# Mutating an antibody against a Xanthomonas DUF4288 protein

The target is a DUF4288 domain-containing protein from an unclassified Xanthomonas.

Target sequence: MPAYLYTVWFRDNAVDQCEQDHEWPACIEIVAPHAELAAAWGTALASDYARRHVGLTRLGQSIEALAAGPSGKLPLVQYGAPATDAEIGW

Starting antibody Fv, with each chain numbered sequentially: VH: EVQLVESGGGVVQPGGSLRLSCAVSGFEFDFDEEHWVRQAPGKGLDWVSLIGPLGSGTYYADSVKGRFTISRDSSKNSLYLQMNSLRTEDTALYYCAKDEVQLVGSSFFDFKIWGQGTMVTVSS VL: DIQMTQSPSSLSASVGDRVTITCRASQSSTSDLNWYQQKPGKAPKLLIYVSDNLYSGVPSRFSGSGSGTDFTLTISSLQPEDFATYYCQQDDSSSTTFGPGTKVDIK

Predicted structure:
């Protein structure tokens, strides 16, 4: 089953706009049958994370196929499977 | 193309209850946030509630807290709104609404896809 | 919850007019203000997202601007199909708020 790199940019409204941690990318690898499902699952994880972490706003996202498979350097999740903050690593 | 179809509206007396349903179709999986939005006749849009992906969080407008409960049955691809202790000011056309999944994008909280609505009338 | 106001609540205009609608939020959120158009008997449809981004298929006569608490929707040359009600909308972490709407009618 293919793997995808999901990236979402967050803005942390509690951090001063001049500081580096004001806006930052969150990354996770997702195993899914195709890019649309990987993006749908990434969106679900990011939405849930933002609702539980007061002051976060999602700015944008992207999905990228991992032609060589999972990197081994980022957390890897299966589409449709619930994941904790420790498992997603954000 | 994702489609949303609301049902379950009707006429009810104050203090009564109704359960609204929203059938979601046109995709393999839908993990997005789902919302209820209402519109009283001749009035503006009034956000009611949302449920997060996997049912992990529910949020309500202050005007409905404690009276309305949003829920989802993922096996049926259906969203529900249980409305209790209804008041005349709850009279409205009730829409379900959601965003559309983006491969690349920045519109995560937009009400892009809407149903046609189901009418709830609360009158004595 | 964010409180939203819109000005004017209604206006009358002629085809070809420049129309400006304003939206004010009670507190600064982080610029995720959207604009929707609604015609009678129809569900709303998205026009502008994130303050100034034109949604796909929306005519270029629509534009958005603003930041912080004050935002503007402009129609540069009003067309017959633009007679509708316009809503701003903003999100925060636990809720969403729509403005009360601005009705644009034929003069």
């Amino acid at each position: 089953m293919p793997a995808y790199l999901y990236t979402v940019w967050f803005r942390d409204n509690a951090v001063d706009q001049c500081e580096q941690d004001h806006e930052w990318p969150a990354c996770i690898e997702i195993v899914a049958p195709h890019a649309e499902l990987a993006a749908a699952w990434g969106t679900a994880l990011a939405s849930d994370y933002a609702r539980r972490h007061v002051g976060l706003t999602r700015l944008g996202q992207s999905i990228e196929a991992l032609a060589a498979g999972p990197s081994g350097k980022l957390p890897l999740v299966q589409y449709g499977a619930p994941a904790t903050d420790a498992e997603i690593g954000w | 193309e994702v489609q949303l179809v609301e049902s379950g509206g009707g006429v009810v007396q104050p203090g009564g209850s109704l359960r609204l349903s929203c059938a979601v179709s046109g995709f393999e999986f839908d993990f997005d946030e789902e919302h209820w939005v209402r519109q009283a006749p001749g009035k503006g849009l009034d956000w009611v509630s949302l449920i997060g992906p996997l049912g992990s969080g529910t949020y309500y407008a202050d005007s409905v807290k404690g009276r309305f409960t949003i829920s989802r049955d993922s096996s049926k691809n259906s969203l529900y709104l249980q409305m209790n202790s209804l008041r005349t000011e709850d009279t409205a056309l009730y829409y379900c609404a959601k965003d559309e999944v983006q491969l690349v994008g920045s519109s995560f909280f937009d009400f892009k896809i809407w149903g046609q609505g189901t009418m709830v009338t609360v009158s004595s | 919850d964010i409180q939203m106001t819109q000005s004017p609540s209604s206006l009358s205009a002629s085809v070809g007019d420049r129309v400006t609608i304003t939206c004010r939020a009670s507190q600064s959120s982080t610029s995720d203000l959207n604009w929707y158009q609604q015609k009678p008997g129809k569900a709303p449809k998205l026009l502008i997202y994130v303050s100034d981004n034109l949604y796909s298929g929306v005519p270029s006569r629509f534009s958005g601007s603003g930041s912080g608490t004050d935002f503007t929707l402009t129609i540069s040359s009003l067309q017959p199909e633009d007679f509708a009600t316009y809503y701003c909308q903003q999100d925060d972490s636990s809720s969403t708020t729509f403005g009360p709407g601005t009705k644009v009618d034929i003069k």

The structures and binding effects here are computed predictions, not measurements.

## Heavy-chain Tyr59→Asp

Does heavy-chain Tyr59→Asp weaken predicted binding? Yes, greatly. The tyrosine rests against target Arg51, and the variant cannot be placed reliably. Losing the ring may matter in this starting design, though the contacts leave so large a drop unexplained.

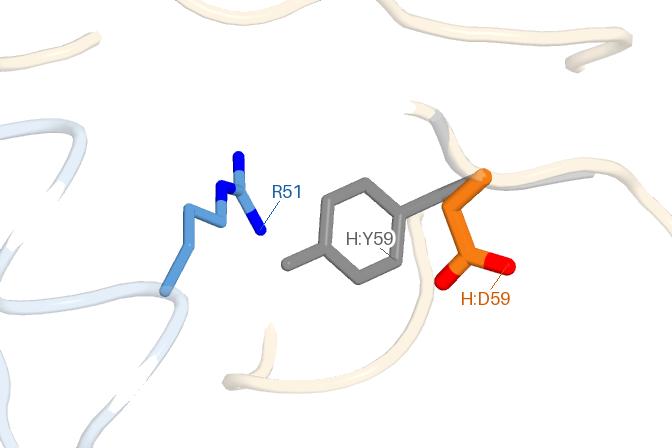
Heavy-chain Tyr59→Asp overlaid on the earlier pose near target Arg51, with the old side chain gray, the new one orange and the target blue. Throughout, dashed lines are the polar contacts of just the one model drawn; some don't hold up in repeat predictions, and the text doesn't count them.

## Heavy-chain Glu33→Trp with light-chain Thr30→Glu and Ser31→Asn

Is this variant predicted to bind more tightly than the working design? No, far more weakly. Heavy-chain Glu33 hydrogen-bonds to target Ser47 and forms a salt bridge with Arg51, while light-chain Thr30 engages target Arg11 and Asn13. The variant's position is uncertain. Tryptophan cannot supply the salt bridge, making it one plausible cause.

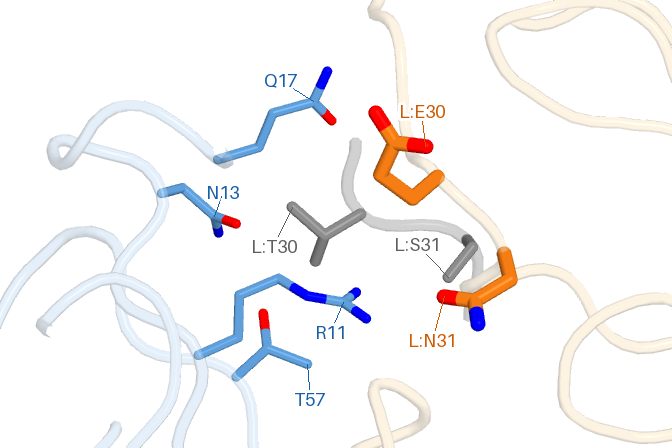
Light-chain Thr30→Glu and Ser31→Asn overlaid on the earlier pose near target Arg11, Asn13 and Thr57.

## Heavy-chain Glu28→Thr and Glu33→Gly

What is the computed verdict on this pair? Strongly detrimental, with no dependable binding mode. Heavy-chain Glu28 only grazes target His34, so suspicion falls on Glu33. Glycine adds no bulk, hinting that the missing carboxylate is the trouble.

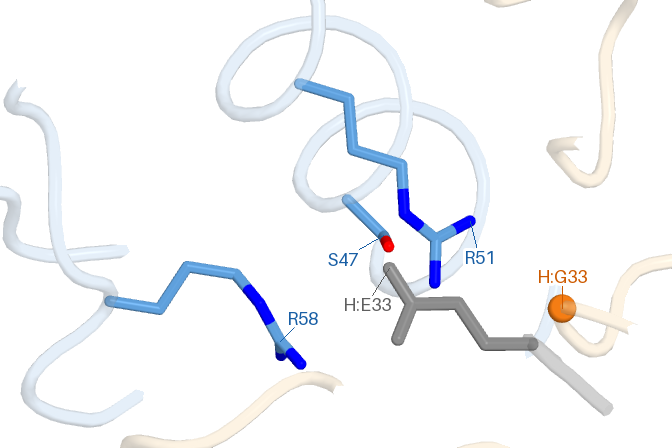
Heavy-chain Glu33→Gly beside target Ser47, Arg51 and Arg58.

## Heavy-chain Pro53→Ala and Ser56→Gly with light-chain Ser29→Gly

What do these mutations do to the modelled interaction? They tighten it, and the variant becomes the working design. Heavy-chain Ala53 keeps proline's contact with target Ala44 but drops Ser47, and Gly56 gives up a hydrogen bond to target Asp48. Heavy-chain Phe29 also leaves target Leu37.

In exchange, the light-chain Gly29 backbone hydrogen-bonds to target Asn13, heavy-chain Leu54 gains target Ala44 and Leu45, and light-chain Ser93 reaches target Val54. Smaller, more flexible residues may let the loops settle, but no single mutation can take the credit.

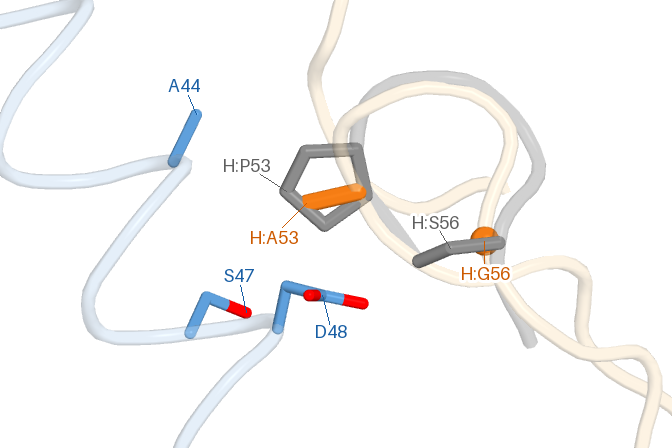
Heavy-chain Pro53→Ala and Ser56→Gly beside target Ala44, Ser47 and Asp48.

## Heavy-chain Glu33→Phe and Leu103→Thr with light-chain Ser31→Asn

Is this combination expected to make a weaker binder? Yes, much weaker, and its placement is unreliable. Heavy-chain Leu103 had been lying against target Glu36, while light-chain Ser31 was marginal. Phenylalanine cannot reproduce heavy-chain Glu33's bonds to target Ser47 and Arg51, a loss shared with both earlier replacements.

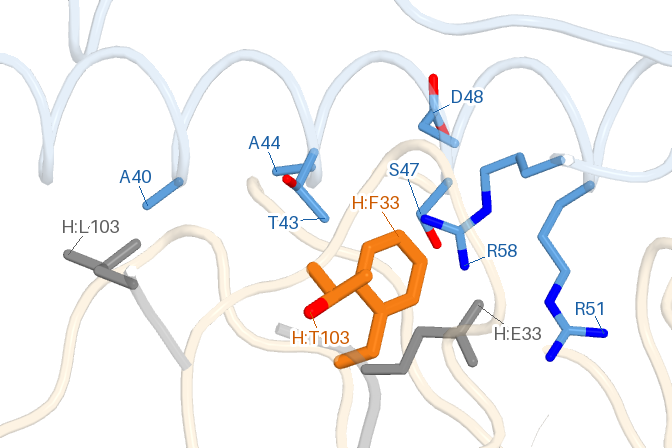
Heavy-chain Glu33→Phe and Leu103→Thr overlaid on the earlier pose near target Ala40, Ser47 and Arg51.

## Heavy-chain Phe108→Ile

Does the Phe108→Ile variant bind more tightly in the model? Yes, and it becomes the working design. In the third heavy-chain binding loop, phenylalanine lies over target Arg58, Gly60 and Gln61. Isoleucine instead nestles among target Tyr6, Ala39, Gln61, Ser62 and Ile63, and forms a backbone-to-backbone hydrogen bond with Gln61. Heavy-chain Phe29 also regains target Leu37.

The compact, branched side chain seems to fit between the target's helix and strands better than a flat ring, letting the loop pair with a strand.

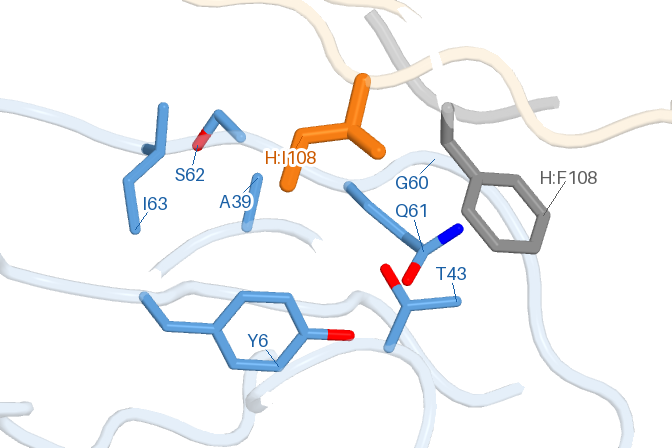
Heavy-chain Phe108→Ile among target Tyr6, Ala39, Gln61, Ser62 and Ile63.

## Heavy-chain Leu54→Tyr with light-chain Thr30→Pro and Asp91→Asn

How does this trio fare in the prediction? It is highly detrimental, leaving no trustworthy pose. In the working design, heavy-chain Leu54 covers target Trp41, Ala44 and Leu45. Light-chain Thr30 shares a backbone hydrogen bond with target Arg58, and light-chain Asp91 forms a salt bridge with target Arg51. Proline restricts the backbone and asparagine removes the charge, so either light-chain mutation could be responsible.

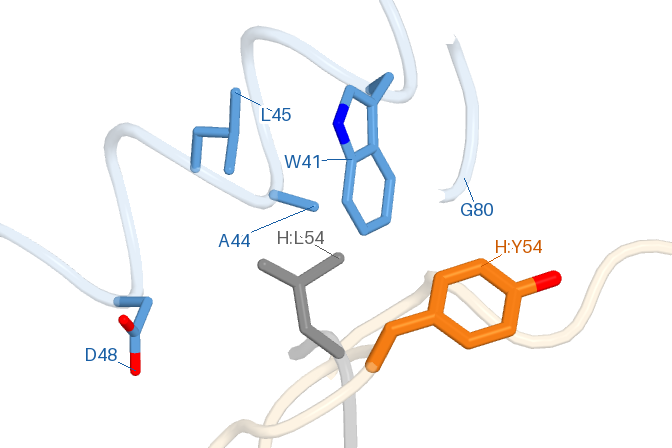
Heavy-chain Leu54→Tyr beside target Trp41, Ala44, Leu45 and Asp48.

## Heavy-chain Phe29→Val and Ala53→Met

What happens to the predicted interaction with this pair? It loosens sharply, and the docking becomes uncertain. Heavy-chain Phe29 spans target Leu37, Ala40, Trp41, Ala44 and Tyr79, probably too much surface for valine to cover. Methionine may also crowd the spot where heavy-chain Ala53 meets target Ala44. The effects cannot be separated.

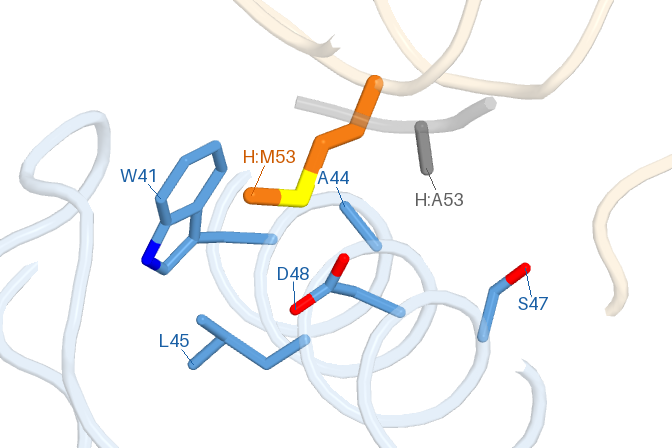
Heavy-chain Ala53→Met near target Ala44, Ser47 and Asp48.

## Heavy-chain Asp32→Leu and Ser106→Thr

Do these mutations weaken computed binding? No, they strengthen it, and both join the working design. Heavy-chain Asp32 has no lasting target contact, whereas leucine settles against target Ala44. Heavy-chain Thr106 keeps serine's backbone hydrogen bond with target Ile63.

Nearby, heavy-chain Phe31 gains target Ala40, Ala44 and Tyr79, while heavy-chain Glu28 loses target His34 and Leu37, and Phe29 loses target Trp41. Leucine plausibly suits this nonpolar helix face, and threonine favors strand geometry, so either could contribute.

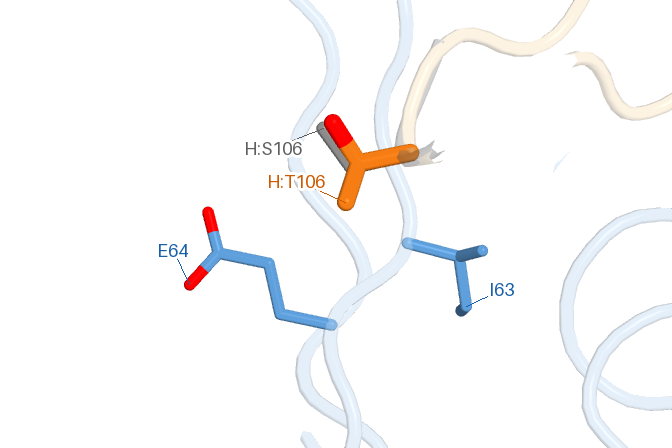
Heavy-chain Ser106→Thr beside target Ile63 and Glu64.

## Heavy-chain Phe29→Leu and Leu54→Tyr

Is this variant expected to outbind the working design? No, binding is essentially unchanged, and neither mutation is kept. Heavy-chain Leu29 only brushes target Leu37 and Ala40, where phenylalanine sat firmly. Heavy-chain Tyr54 retains target Trp41, Ala44 and Leu45, adds Pro82 and hydrogen-bonds to Asp48.

Gain and loss may cancel. Tyrosine fits here, which suggests that the light-chain mutations caused the trouble when it last appeared.

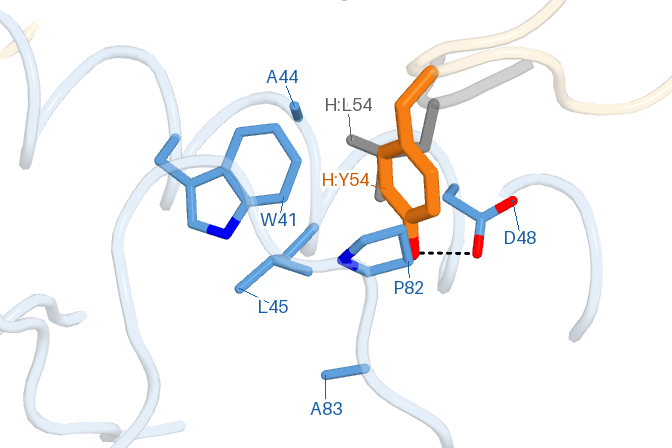
Heavy-chain Leu54→Tyr beside target Trp41, Leu45, Asp48 and Pro82.

## Heavy-chain Tyr59→Glu with light-chain Ser94→Asn

What is the model's verdict on these two? Neutral, so the working design stands. Heavy-chain Tyr59 now only skims target Arg51, and glutamate finds no stable partner. Light-chain Asn94 comes just within reach of that arginine. Light-chain Gly29 and Thr30 shift to backbone bonds with target Thr57 and Arg58, while heavy-chain Leu50 and light-chain Ser93 lose contacts.

An acid at heavy-chain position 59 is tolerated here, perhaps because the tyrosine has become peripheral.

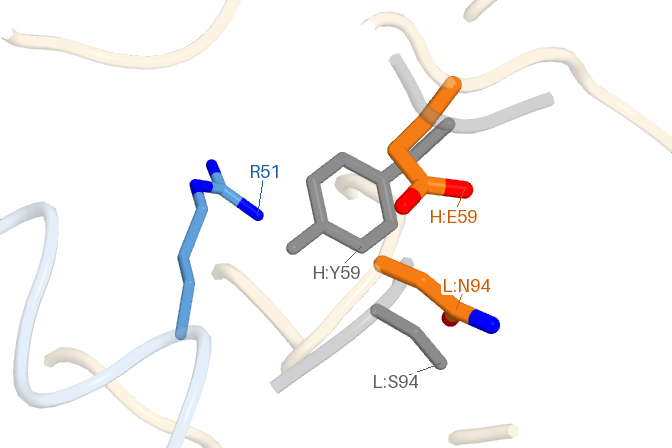
Heavy-chain Tyr59→Glu and light-chain Ser94→Asn around target Arg51.

## Heavy-chain Leu54→Ile

What does Leu54→Ile do to the computed interaction? Nothing notable, and leucine stays. Both isomers cover target Trp41, Ala44 and Leu45, so this patch appears to need hydrophobic bulk more than an exact shape.

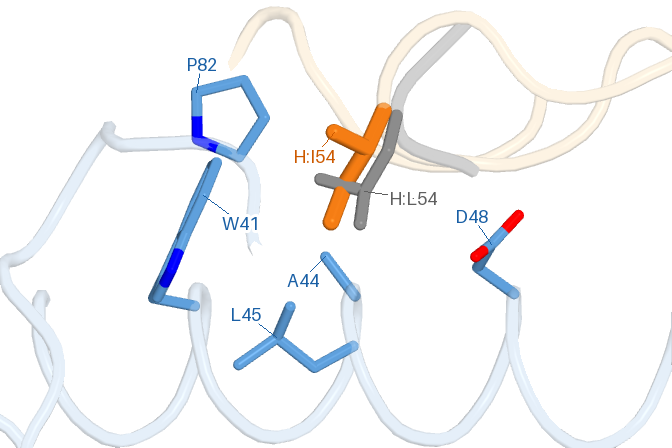
Heavy-chain Leu54→Ile against target Trp41, Ala44 and Leu45.

## Light-chain Ser93→Asp

Does Ser93→Asp reduce predicted binding? No, it is about the same, and serine is retained. Aspartate keeps the contact with target Val54 but loses Arg51, which gains a hydrogen bond to the light-chain Ser95 backbone. The new charge forms no salt bridge, so simply putting an acid near the arginine does not seem to help.

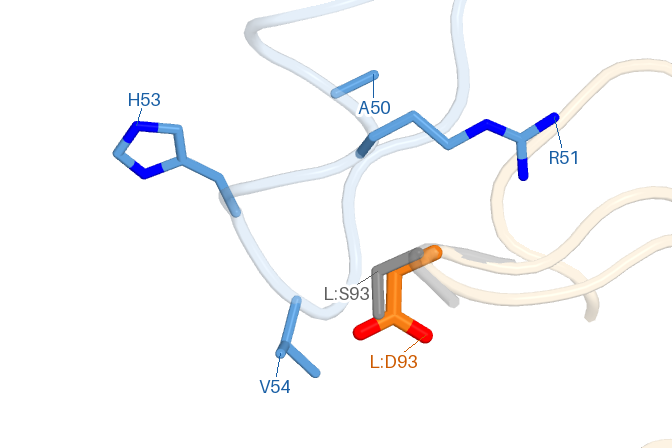
Light-chain Ser93→Asp near target Arg51 and Val54.

## Heavy-chain Tyr59→Leu and Leu103→Pro with light-chain Asp91→Leu

Is modelled binding tighter with this set? No, it is weaker. Heavy-chain position 59 remains marginal, and heavy-chain Pro103 keeps target Glu36 but loses Ala35 and Ile63. Light-chain Leu91 forfeits the salt bridge to target Arg51.

Elsewhere, heavy-chain Glu33, Leu50 and Asp110 lose contacts with target Ser47, Arg51 and Thr43, respectively. Both the missing charge and the reduced packing probably count.

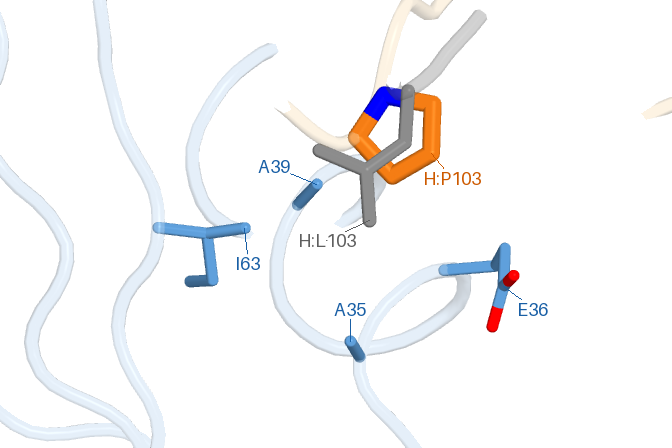
Heavy-chain Leu103→Pro near target Ala35, Glu36 and Ile63.

## Light-chain Thr30→Ser, Asp91→Ala and Ser93→Tyr

Where does the prediction come down on these mutations? They are detrimental. Light-chain Tyr93 adds contact with target Arg52 and a backbone hydrogen bond to Arg51. However, light-chain Ala91 loses the Arg51 salt bridge, Ser30 loses a faint touch on target Asn13, and heavy-chain Asp110 leaves target Thr43. The salt bridge is the likeliest cause, since every variant lacking light-chain Asp91 fares worse.

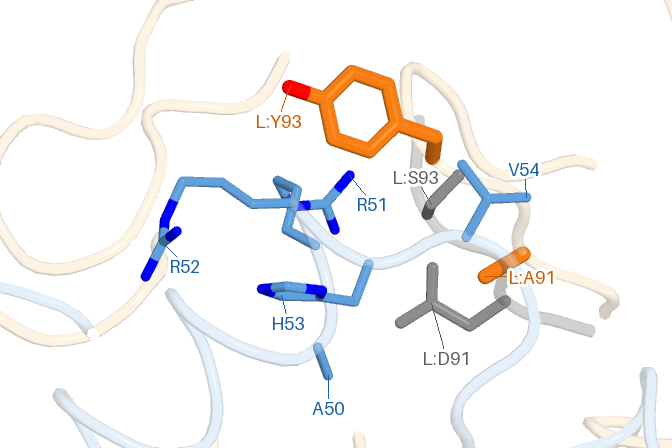
Light-chain Ser93→Tyr and Asp91→Ala near target Arg51, Arg52 and Val54.

## What this target wants from a binder

The best design carries heavy-chain Asp32→Leu, Pro53→Ala, Ser56→Gly, Ser106→Thr and Phe108→Ile, plus light-chain Ser29→Gly. It has a confidently modelled interface and is predicted to bind far better than the starting antibody.

Final sequences: VH: EVQLVESGGGVVQPGGSLRLSCAVSGFEFDFLEEHWVRQAPGKGLDWVSLIGALGGGTYYADSVKGRFTISRDSSKNSLYLQMNSLRTEDTALYYCAKDEVQLVGTSIFDFKIWGQGTMVTVSS VL: DIQMTQSPSSLSASVGDRVTITCRASQSGTSDLNWYQQKPGKAPKLLIYVSDNLYSGVPSRFSGSGSGTDFTLTISSLQPEDFATYYCQQDDSSSTTFGPGTKVDIK

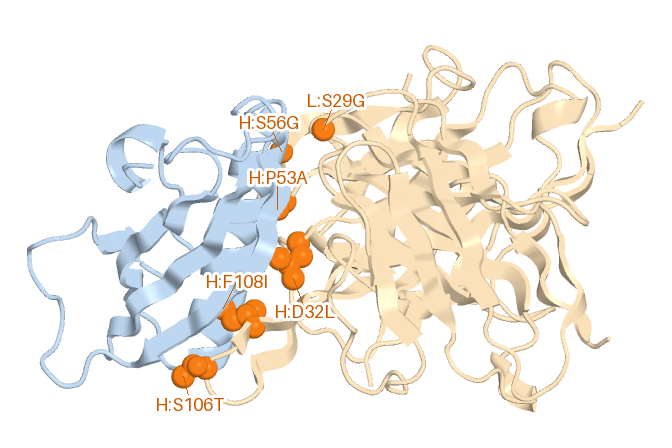
The final complex, with the target pale blue, the antibody pale orange and the mutated side chains as orange spheres.

The predictions favor acids at heavy-chain position 33 and light-chain position 91, both paired with target Arg51. Neither is mutated alone, but every variant missing one loses ground.

Along the target helix from Leu37 to Leu45, they favor hydrophobic cover from heavy-chain Phe29, Phe31, Leu32 and Leu54, with a small residue at 53. Position 54 also accepts isoleucine or tyrosine. Near the target strand, they favor heavy-chain Ile108 over phenylalanine, with backbone bonds from positions 108 and 106 to target Gln61 and Ile63. Heavy-chain Leu103 links that strand to the helix, and Asp110 pairs with target Arg58.

The models argue against removing either acid that holds target Arg51. More tentatively, they discourage heavy-chain Val29 with Met53, shortening heavy-chain Leu103, and proline at light-chain position 30. Extra acids near target Arg51 offer no predicted gain.